# A nanobody against a putative Hsp20

The target is a putative Hsp20 from Halobacteriales, possibly a single domain of the protein.

Target sequence: MSSSVGESVLKRVLDGVGRFAGRAQERRPLATDLLESDDAYLVVFDAPDASAGDVQVRFSERSVHVRIDRTREHREGFEMRFPGRGLSLDGSVTLPAEATVDPDTASASLTTEGTLEVELPKVEDPDDGPIRISTDEGETADDETAEDTSVETDEKTTDDVDEF

Starting nanobody, numbered sequentially along its chain: EVQLVESGGGLVQPGGSLRLSCVGSGRILIAYTIGWYRQAPGQEPEFLARINGLGYAKYADSVKGRFTISRDLAKSTVYLQMDYLKPEDTAVYYCNALDKRGGEEAWGQGTQVTVSS

Modelled complex:
């Protein structure tokens, strides 16, 4: 009886410490890199143990937002004692102030190495008039929840119609 | 490797609604831009809508306000909700997946939508 009660208390303590550790991980943003080429920005997020169904990616207000809602794999014959891995992870990266990207042309890829790559192509030369003399002066320049997956209904131009 | 299956087509009366589904294999909804097109007999294919891996959507003017593209990442499914249907919406509807990073492109088999009394 006392051994059975003591074991139950130990299980509850370990479970509690595990959940605390998991929540601590969930509060830290996912680690990220921001890279730039002549034609695009590339954002790389850590995405540990995530499948495509676990991941939501959104671009708004010059920022890439990522949410990962992962689950633990069931392990036949094993009992959870310390649930120390966070299950709801997120991160974001704000692009540099001078960045001009077209989110319609962006892409995302979840690698087998456990990273999420988001590529945002730069916008081609904006309408600056009929003739440009200097080519080097062409174009210039919620917090958000994972559930914010809103779809733009109208703003972008309709001139992307029939592109493919 | 990418495979797409459309469903949800059928016969509907003018003014009615229909929801098309495009189910994909693998990691399709993050890595690919999914689009909807339609083709009536004797016509060229027409772009309708697309949604990329970031959830950003674009629409053709001809359907803006009546059609809505959306997705369910857990089911690897993209939807086209079509409201206020007209006889001129009668066509075979196709979904398409394009991986702009690698240039890979896939098409579904098509689903017939017929709008008539």
């Amino acid at each position: 009886m006392s051994s059975s009660v003591g074991e139950s208390v130990l299980k509850r303590v370990l479970d509690g410490v595990g959940r605390f550790a998991g929540r601590a991980q969930e509060r830290r943003p996912l680690a990220t890199d921001l890279l730039e080429s002549d034609d695009a920005y590339l954002v790389v997020f850590d995405a540990p143990d995530a499948s495509a169904g676990d991941v939501q990616v959104r671009f708004s207000e010059r920022s890439v937002h990522v949410r990962i809602d992962r689950t633990r794999e069931h392990r036949e014959g094993f009992e959870m004692r310390f649930p120390g891995r966070g299950l709801s992870l997120d991160g974001s990266v704000t692009l540099p102030a001078e960045a001009t990207v077209d989110p319609d042309t962006a892409s995302a890829s979840l690698t087998t190495e456990g990273t999420l790559e988001v590529e945002l192509p730069k916008v081609e030369d904006p309408d600056d008039g009929p003739i440009r003399i200097s080519t080097d002066e062409g174009e210039t320049a919620d917090d958000e929840t994972a559930e914010d997956t809103s779809v733009e209904t109208d703003e972008k131009t309709t001139d992307d119609v029939d592109e493919f | 490797e990418v495979q797409l299956v459309e469903s949800g087509g059928g016969l509907v009366q003018p003014g009615g609604s229909l929801r098309l589904s495009c189910v994909g294999s693998g990691r399709i909804l993050i890595a690919y831009t999914i689009g909807w097109y339609r083709q009536a007999p004797g016509q060229e294919p027409e772009f309708l809508a697309r949604i990329n891996g970031l959830g950003y959507a674009k629409y053709a003017d001809s359907v803006k306000g009546r059609f809505t593209i959306s997705r369910d990442l857990a089911k690897s499914t993209v939807y086209l909700q079509m409201d206020y249907l007209k006889p001129e919406d009668t066509a075979v509807y196709y979904c398409n997946a394009l991986d702009k990073r690698g240039g890979e492109e896939a098409w579904g088999q098509g689903t017939q939508v017929t709008v008539s009394s």

All structures and binding effects described here are computed predictions, and none has been measured.

## The CDR2 loop

Binding by the p.Asn52His variant is predicted to trail far behind that of the starting nanobody, which remains the template (the best design so far). Asn52, in the binder's CDR2, hydrogen-bonds to the backbone of target Pro103 and Asp104. With histidine, the nanobody has no reliable placement. Backbone hydrogen bonds demand precise geometry, which the larger ring probably cannot reproduce.

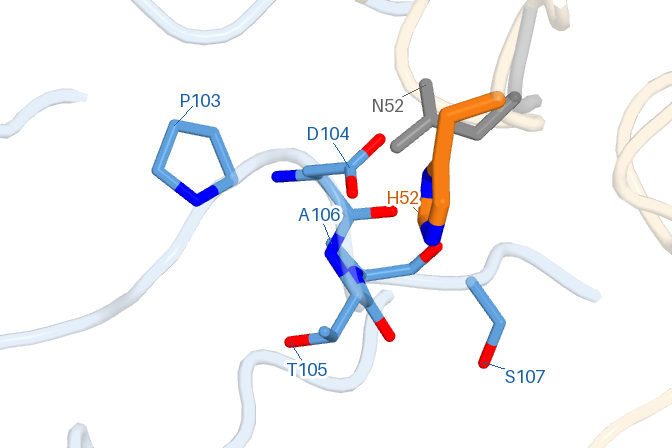
The p.Asn52His variant laid onto the template's pose near target Pro103 and Asp104, with the old side chain gray, the new one orange and target residues blue. These views use one predicted model apiece and draw its polar contacts as dashes; the description keeps to bonds found in a majority of the models.

The next design carries p.Gly55Gln, and its predicted affinity improves. Binder Gly55 only grazes target Val57, whereas glutamine lies against target Arg58 in a shifted pose. A long, neutral side chain can rest along arginine without charge repulsion, and the added surface may explain the gain. This design becomes the template.

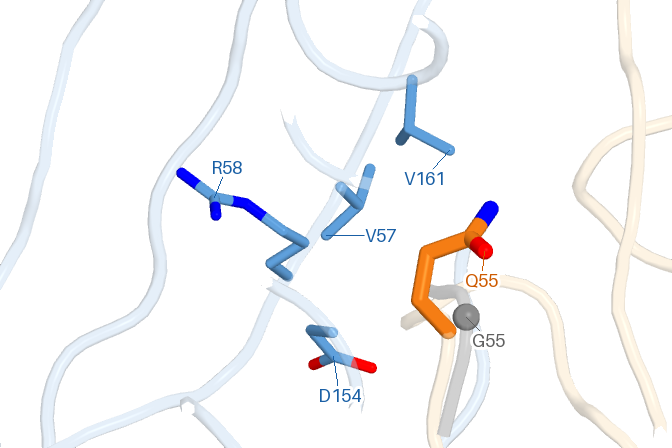
The p.Gly55Gln change near target Val57 and Arg58, with the old binder laid onto the new pose.

The p.Gly53Ser variant is expected to lose affinity. Binder Gly53 brushes target Val57, and serine also brushes Ser107 and Ala108. The pose shifts, bringing binder Ile30 against target Ala52. These contacts do not explain the loss, though the loop may need glycine's backbone freedom. Gly53 stays.

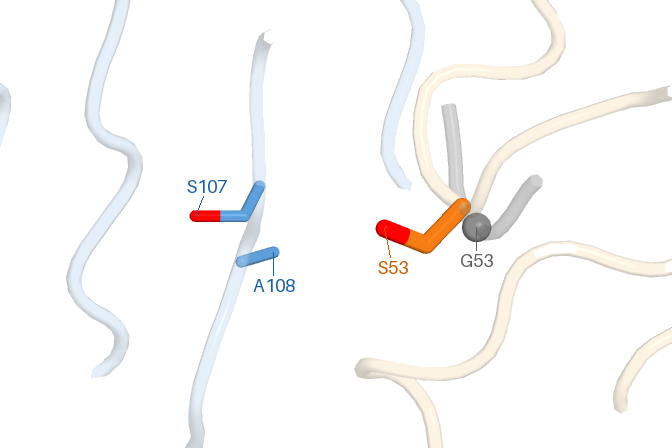
The p.Gly53Ser change beside target Ser107 and Ala108.

The p.Arg50Phe change is predicted to leave the nanobody far less able to bind. Arg50, in CDR2, forms a salt bridge with target Asp104, and the variant yields no dependable complex. Phenylalanine offers the carboxylate neither a positive charge nor a hydrogen-bond donor, a likely reason for the decline. The template keeps arginine.

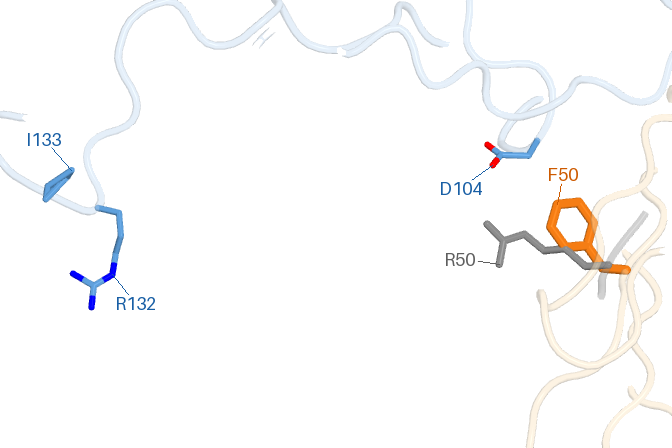
The p.Arg50Phe change with target Asp104, Arg132 and Ile133.

Modelled binding by the design combining p.Leu54Pro and p.Leu98Ala falls far short of the template's. Binder Leu54 nestles among target Val57, Ala106, Ser107 and Val118, while Leu98, in CDR3, makes no lasting contact. The variant's position on the target is uncertain. Proline could sacrifice that packing and distort CDR2, but the two changes cannot be judged separately. Neither is kept.

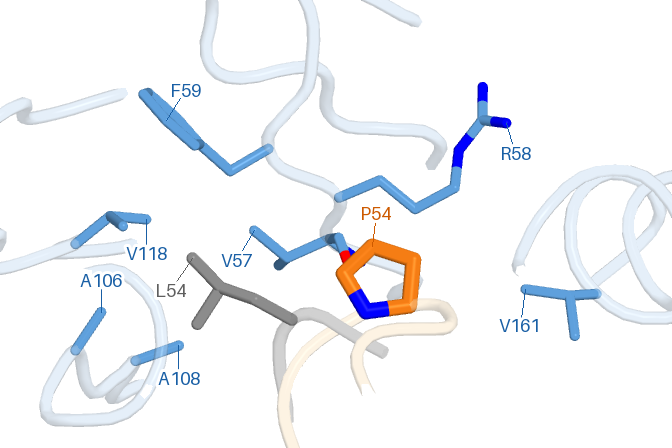
The p.Leu54Pro change near target Val57, Ala106 and Val118, with the variant laid onto the template's pose.

With p.Leu54Asn alone, predicted affinity worsens sharply. No credible arrangement replaces leucine's fit against target Val57, Ala106, Ser107 and Val118. Asparagine is similar in size but polar, so this mostly nonpolar patch appears to need a hydrophobic partner. Leucine is retained.

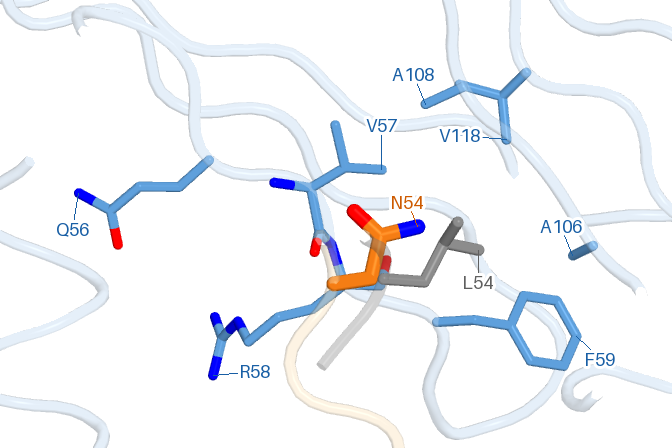
The p.Leu54Asn variant laid onto the template's pose near target Val57, Ala106 and Val118.

The p.Tyr56Lys variant is expected to lose much of its affinity. Binder Tyr56 rests against target Pro103 and Asp104, and with lysine the complex is poorly defined. Aromatic rings stack well on proline, and a flexible, charged chain seems a poor substitute even beside an aspartate. The template is unchanged.

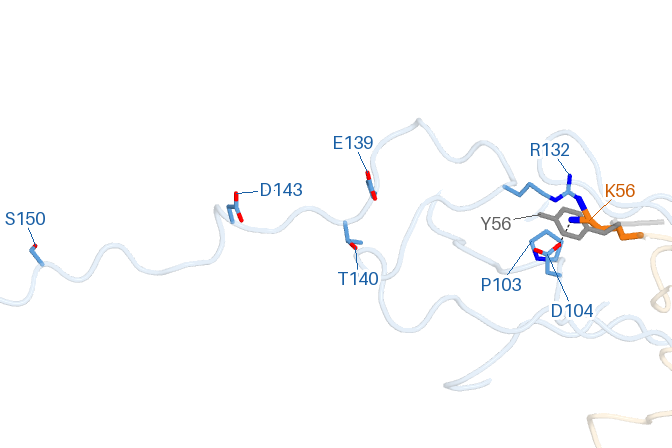
The p.Tyr56Lys change beside target Pro103 and Asp104.

## Across the three binding loops

The p.Thr33Tyr change is predicted to make the nanobody much less able to bind. Thr33, in CDR1, has no persistent target contact, yet the tyrosine variant cannot be placed with confidence. Lost contacts therefore offer no explanation, although the bulky ring might crowd the interface or neighbouring loops. Threonine stays.

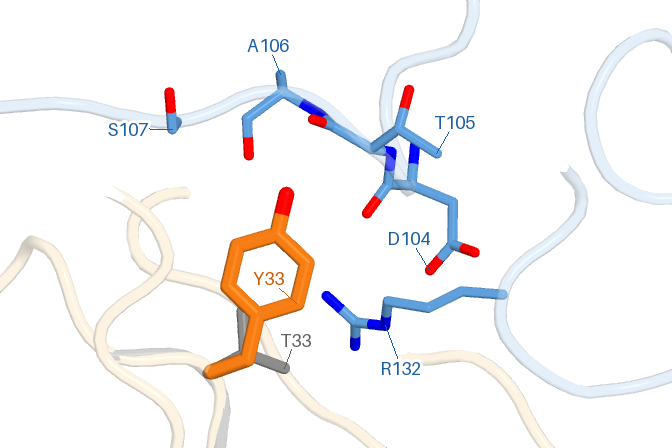
The p.Thr33Tyr variant laid onto the template's pose near target Asp104, Thr105 and Ala106.

Computed binding by the design with p.Leu54Arg and p.Lys100Arg lags far behind the template's, and no trustworthy pose emerges. In the template, Leu54 occupies the patch around target Val57, while Lys100, in CDR3, only skims target Thr105. Placing a charge in that patch is the likelier cause, given the asparagine result, but the second change may contribute. Both are discarded.

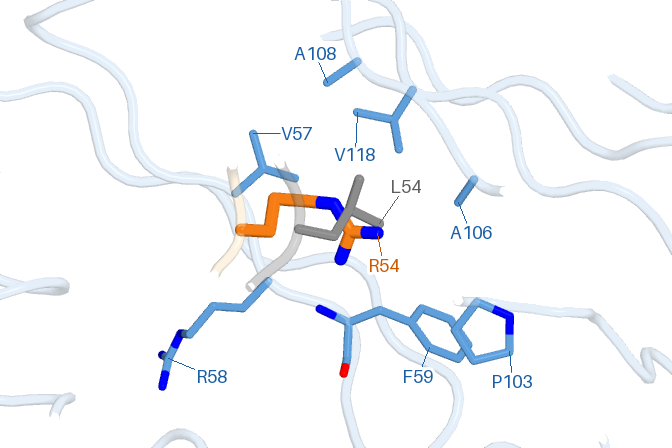
The p.Leu54Arg change near target Val57, Ala106 and Val118, with the variant laid onto the template's pose.

## Around target Pro103 and Asp104

For p.Tyr56Asp, predicted affinity drops steeply. The binder loses the ring that covers target Pro103 and Asp104, and its placement becomes unreliable. Aspartate may repel Asp104, but lysine also fares badly here, so the missing ring is a plausible shared cause. The change is not adopted.

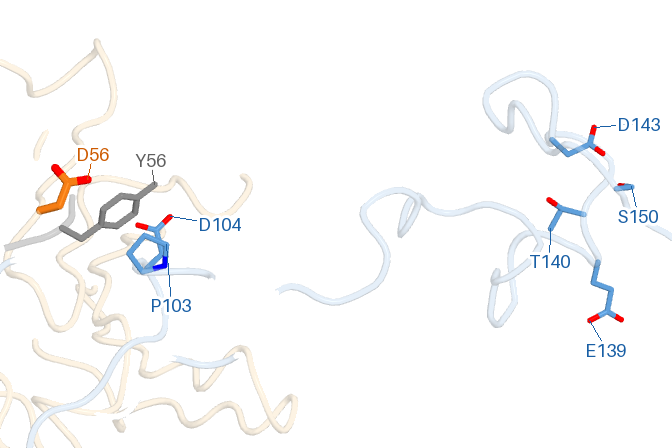
The p.Tyr56Asp change beside target Pro103 and Asp104.

The p.Arg50Ser variant is expected to lose affinity. The salt bridge to target Asp104 gives way to a marginal contact, and the pose shifts. The decline is milder than with phenylalanine, perhaps because a small polar residue is easier to accommodate beside the carboxylate. The template retains Arg50.

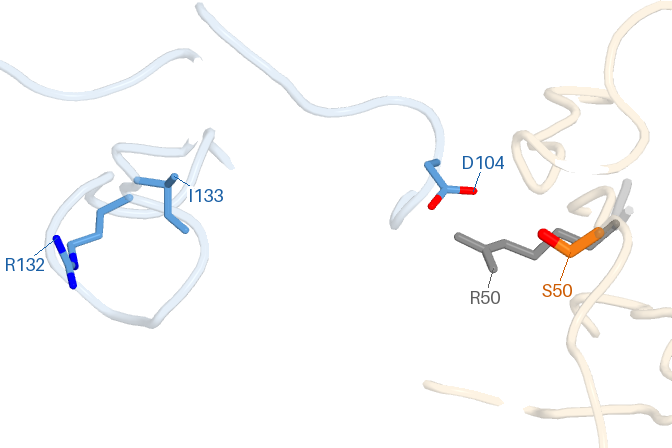
The p.Arg50Ser change with target Asp104, Arg132 and Ile133.

The p.Arg50Glu change is predicted to leave the nanobody far less able to bind. The salt bridge is lost and no convincing complex forms, presumably because glutamate would face like charge on target Asp104. Together, the replacements at this position suggest a need for positive charge. Arginine again stays.

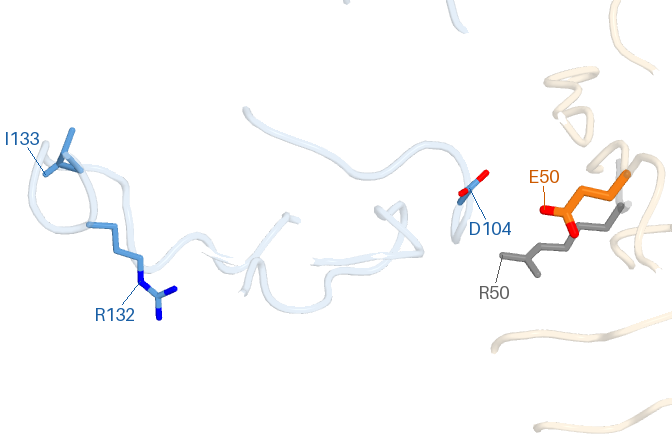
The p.Arg50Glu change with target Asp104, Arg132 and Ile133.

Binding by the p.Tyr56Asn variant is predicted to trail the template's. In a shifted pose, asparagine still meets target Pro103 but no longer lies against Asp104. A neutral residue seems better tolerated than either charge, although it covers less surface than tyrosine. Tyr56 is kept.

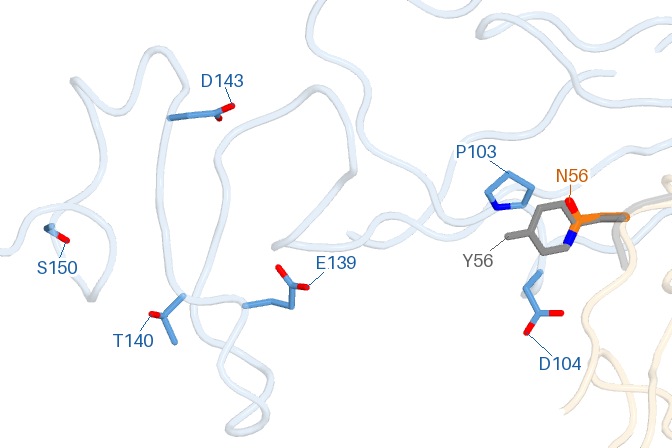
The p.Tyr56Asn change beside target Pro103 and Asp104.

## CDR1 and the target strand around Ser109

With p.Ile30Met and p.Lys100Pro together, predicted affinity improves. In the template, Ile30 of CDR1 contacts target Val55, Val57 and Ala108. As the pose shifts, methionine keeps Val55 and Ala108, leaves Val57, and reaches Ala52, Ser109 and Leu110. Binder Pro100 lightly touches target Thr105, as lysine does, and also Ala106 and Ser107. Methionine's flexible nonpolar chain may fit this surface better, and proline may stiffen CDR3, but neither can take sole credit. Both enter the template.

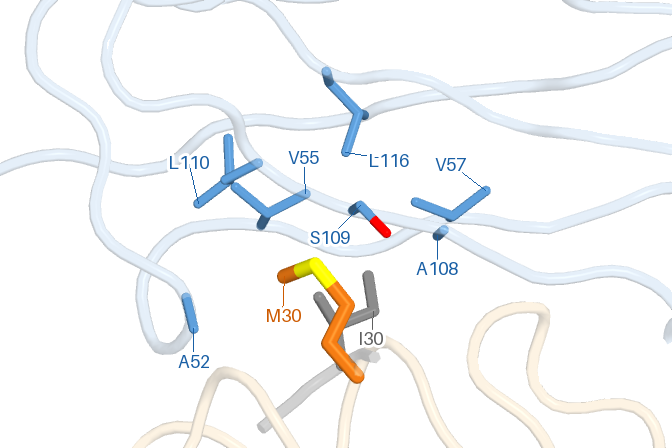
The p.Ile30Met change among target Ala52, Val55, Val57, Ala108, Ser109 and Leu110.

The p.Ile28Asp variant is expected to gain affinity. Ile28, in CDR1, has no steady partner, whereas aspartate hydrogen-bonds to target Ser109. The pose shifts again: binder Leu54 gains contact with target Val57 but loses Val118, and binder Gln55 and Pro100 settle against target Arg58 and Thr105, respectively. A carboxylate is a good hydrogen-bond acceptor, so the new bond plausibly helps, as may the repacking. The change is carried forward.

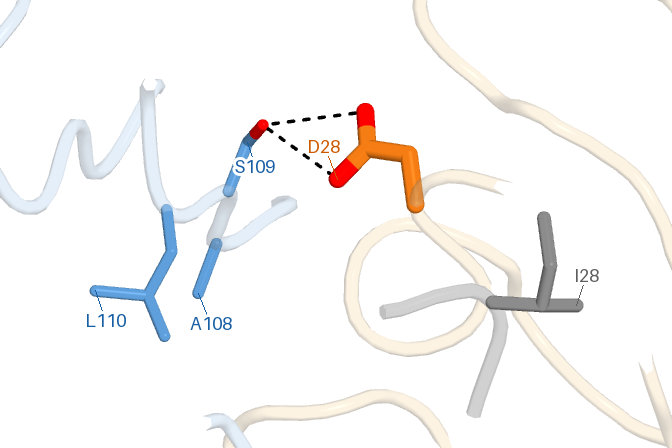
The p.Ile28Asp change beside target Ala108, Ser109 and Leu110.

## The assembled interface

The best design overall combines p.Ile28Asp, p.Ile30Met, p.Gly55Gln and p.Lys100Pro. It is predicted to bind far better than the starting nanobody, with a confidently modelled interface.

Final sequence: EVQLVESGGGLVQPGGSLRLSCVGSGRDLMAYTIGWYRQAPGQEPEFLARINGLQYAKYADSVKGRFTISRDLAKSTVYLQMDYLKPEDTAVYYCNALDPRGGEEAWGQGTQVTVSS

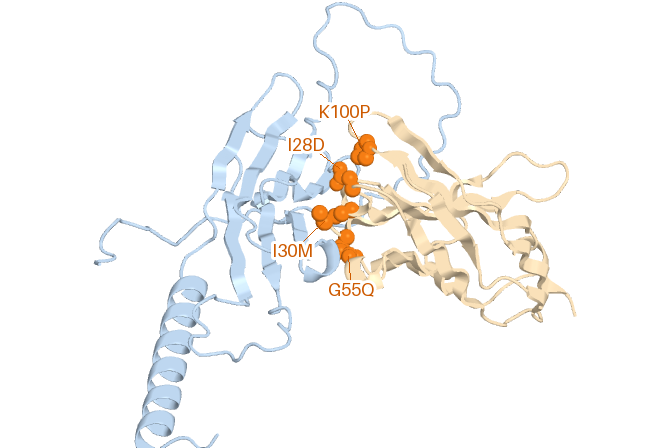
The final complex, with the target pale blue, the binder pale orange and side chains that differ from the start shown as orange spheres.

## What the target wants from a binder

The predictions favor a CDR2 built around target Pro103 and Asp104. Binder Arg50 supplies a positive charge, Asn52 a compact amide for backbone hydrogen bonds, and Tyr56 an aromatic face. Binder Lys58, never varied, also forms a salt bridge with Asp104 in the final model. Nearby, the predictions favor hydrophobic leucine at binder position 54, against target Val57, Ala106 and Ser107, and glutamine at 55, along target Arg58.

In CDR1, they favor a hydrogen-bond acceptor at position 28 for target Ser109. Methionine at 30, against target Ala52, Ala108, Ser109 and Leu110, is supported only together with proline at 100, against target Thr105. The backbone hydrogen bond from binder Ala31 to target Ala108 is untested, as are the contacts of binder Ala74 with target Gly53 and binder Arg101 with target Ser107.

The predictions argue against removing or reversing the charge at binder position 50, putting histidine at 52, making 54 polar, or trading the ring at 56 for a charged or small polar side chain. They also favor keeping binder Gly53 and Thr33, where larger replacements weaken predicted binding even though the original residues make little or no contact.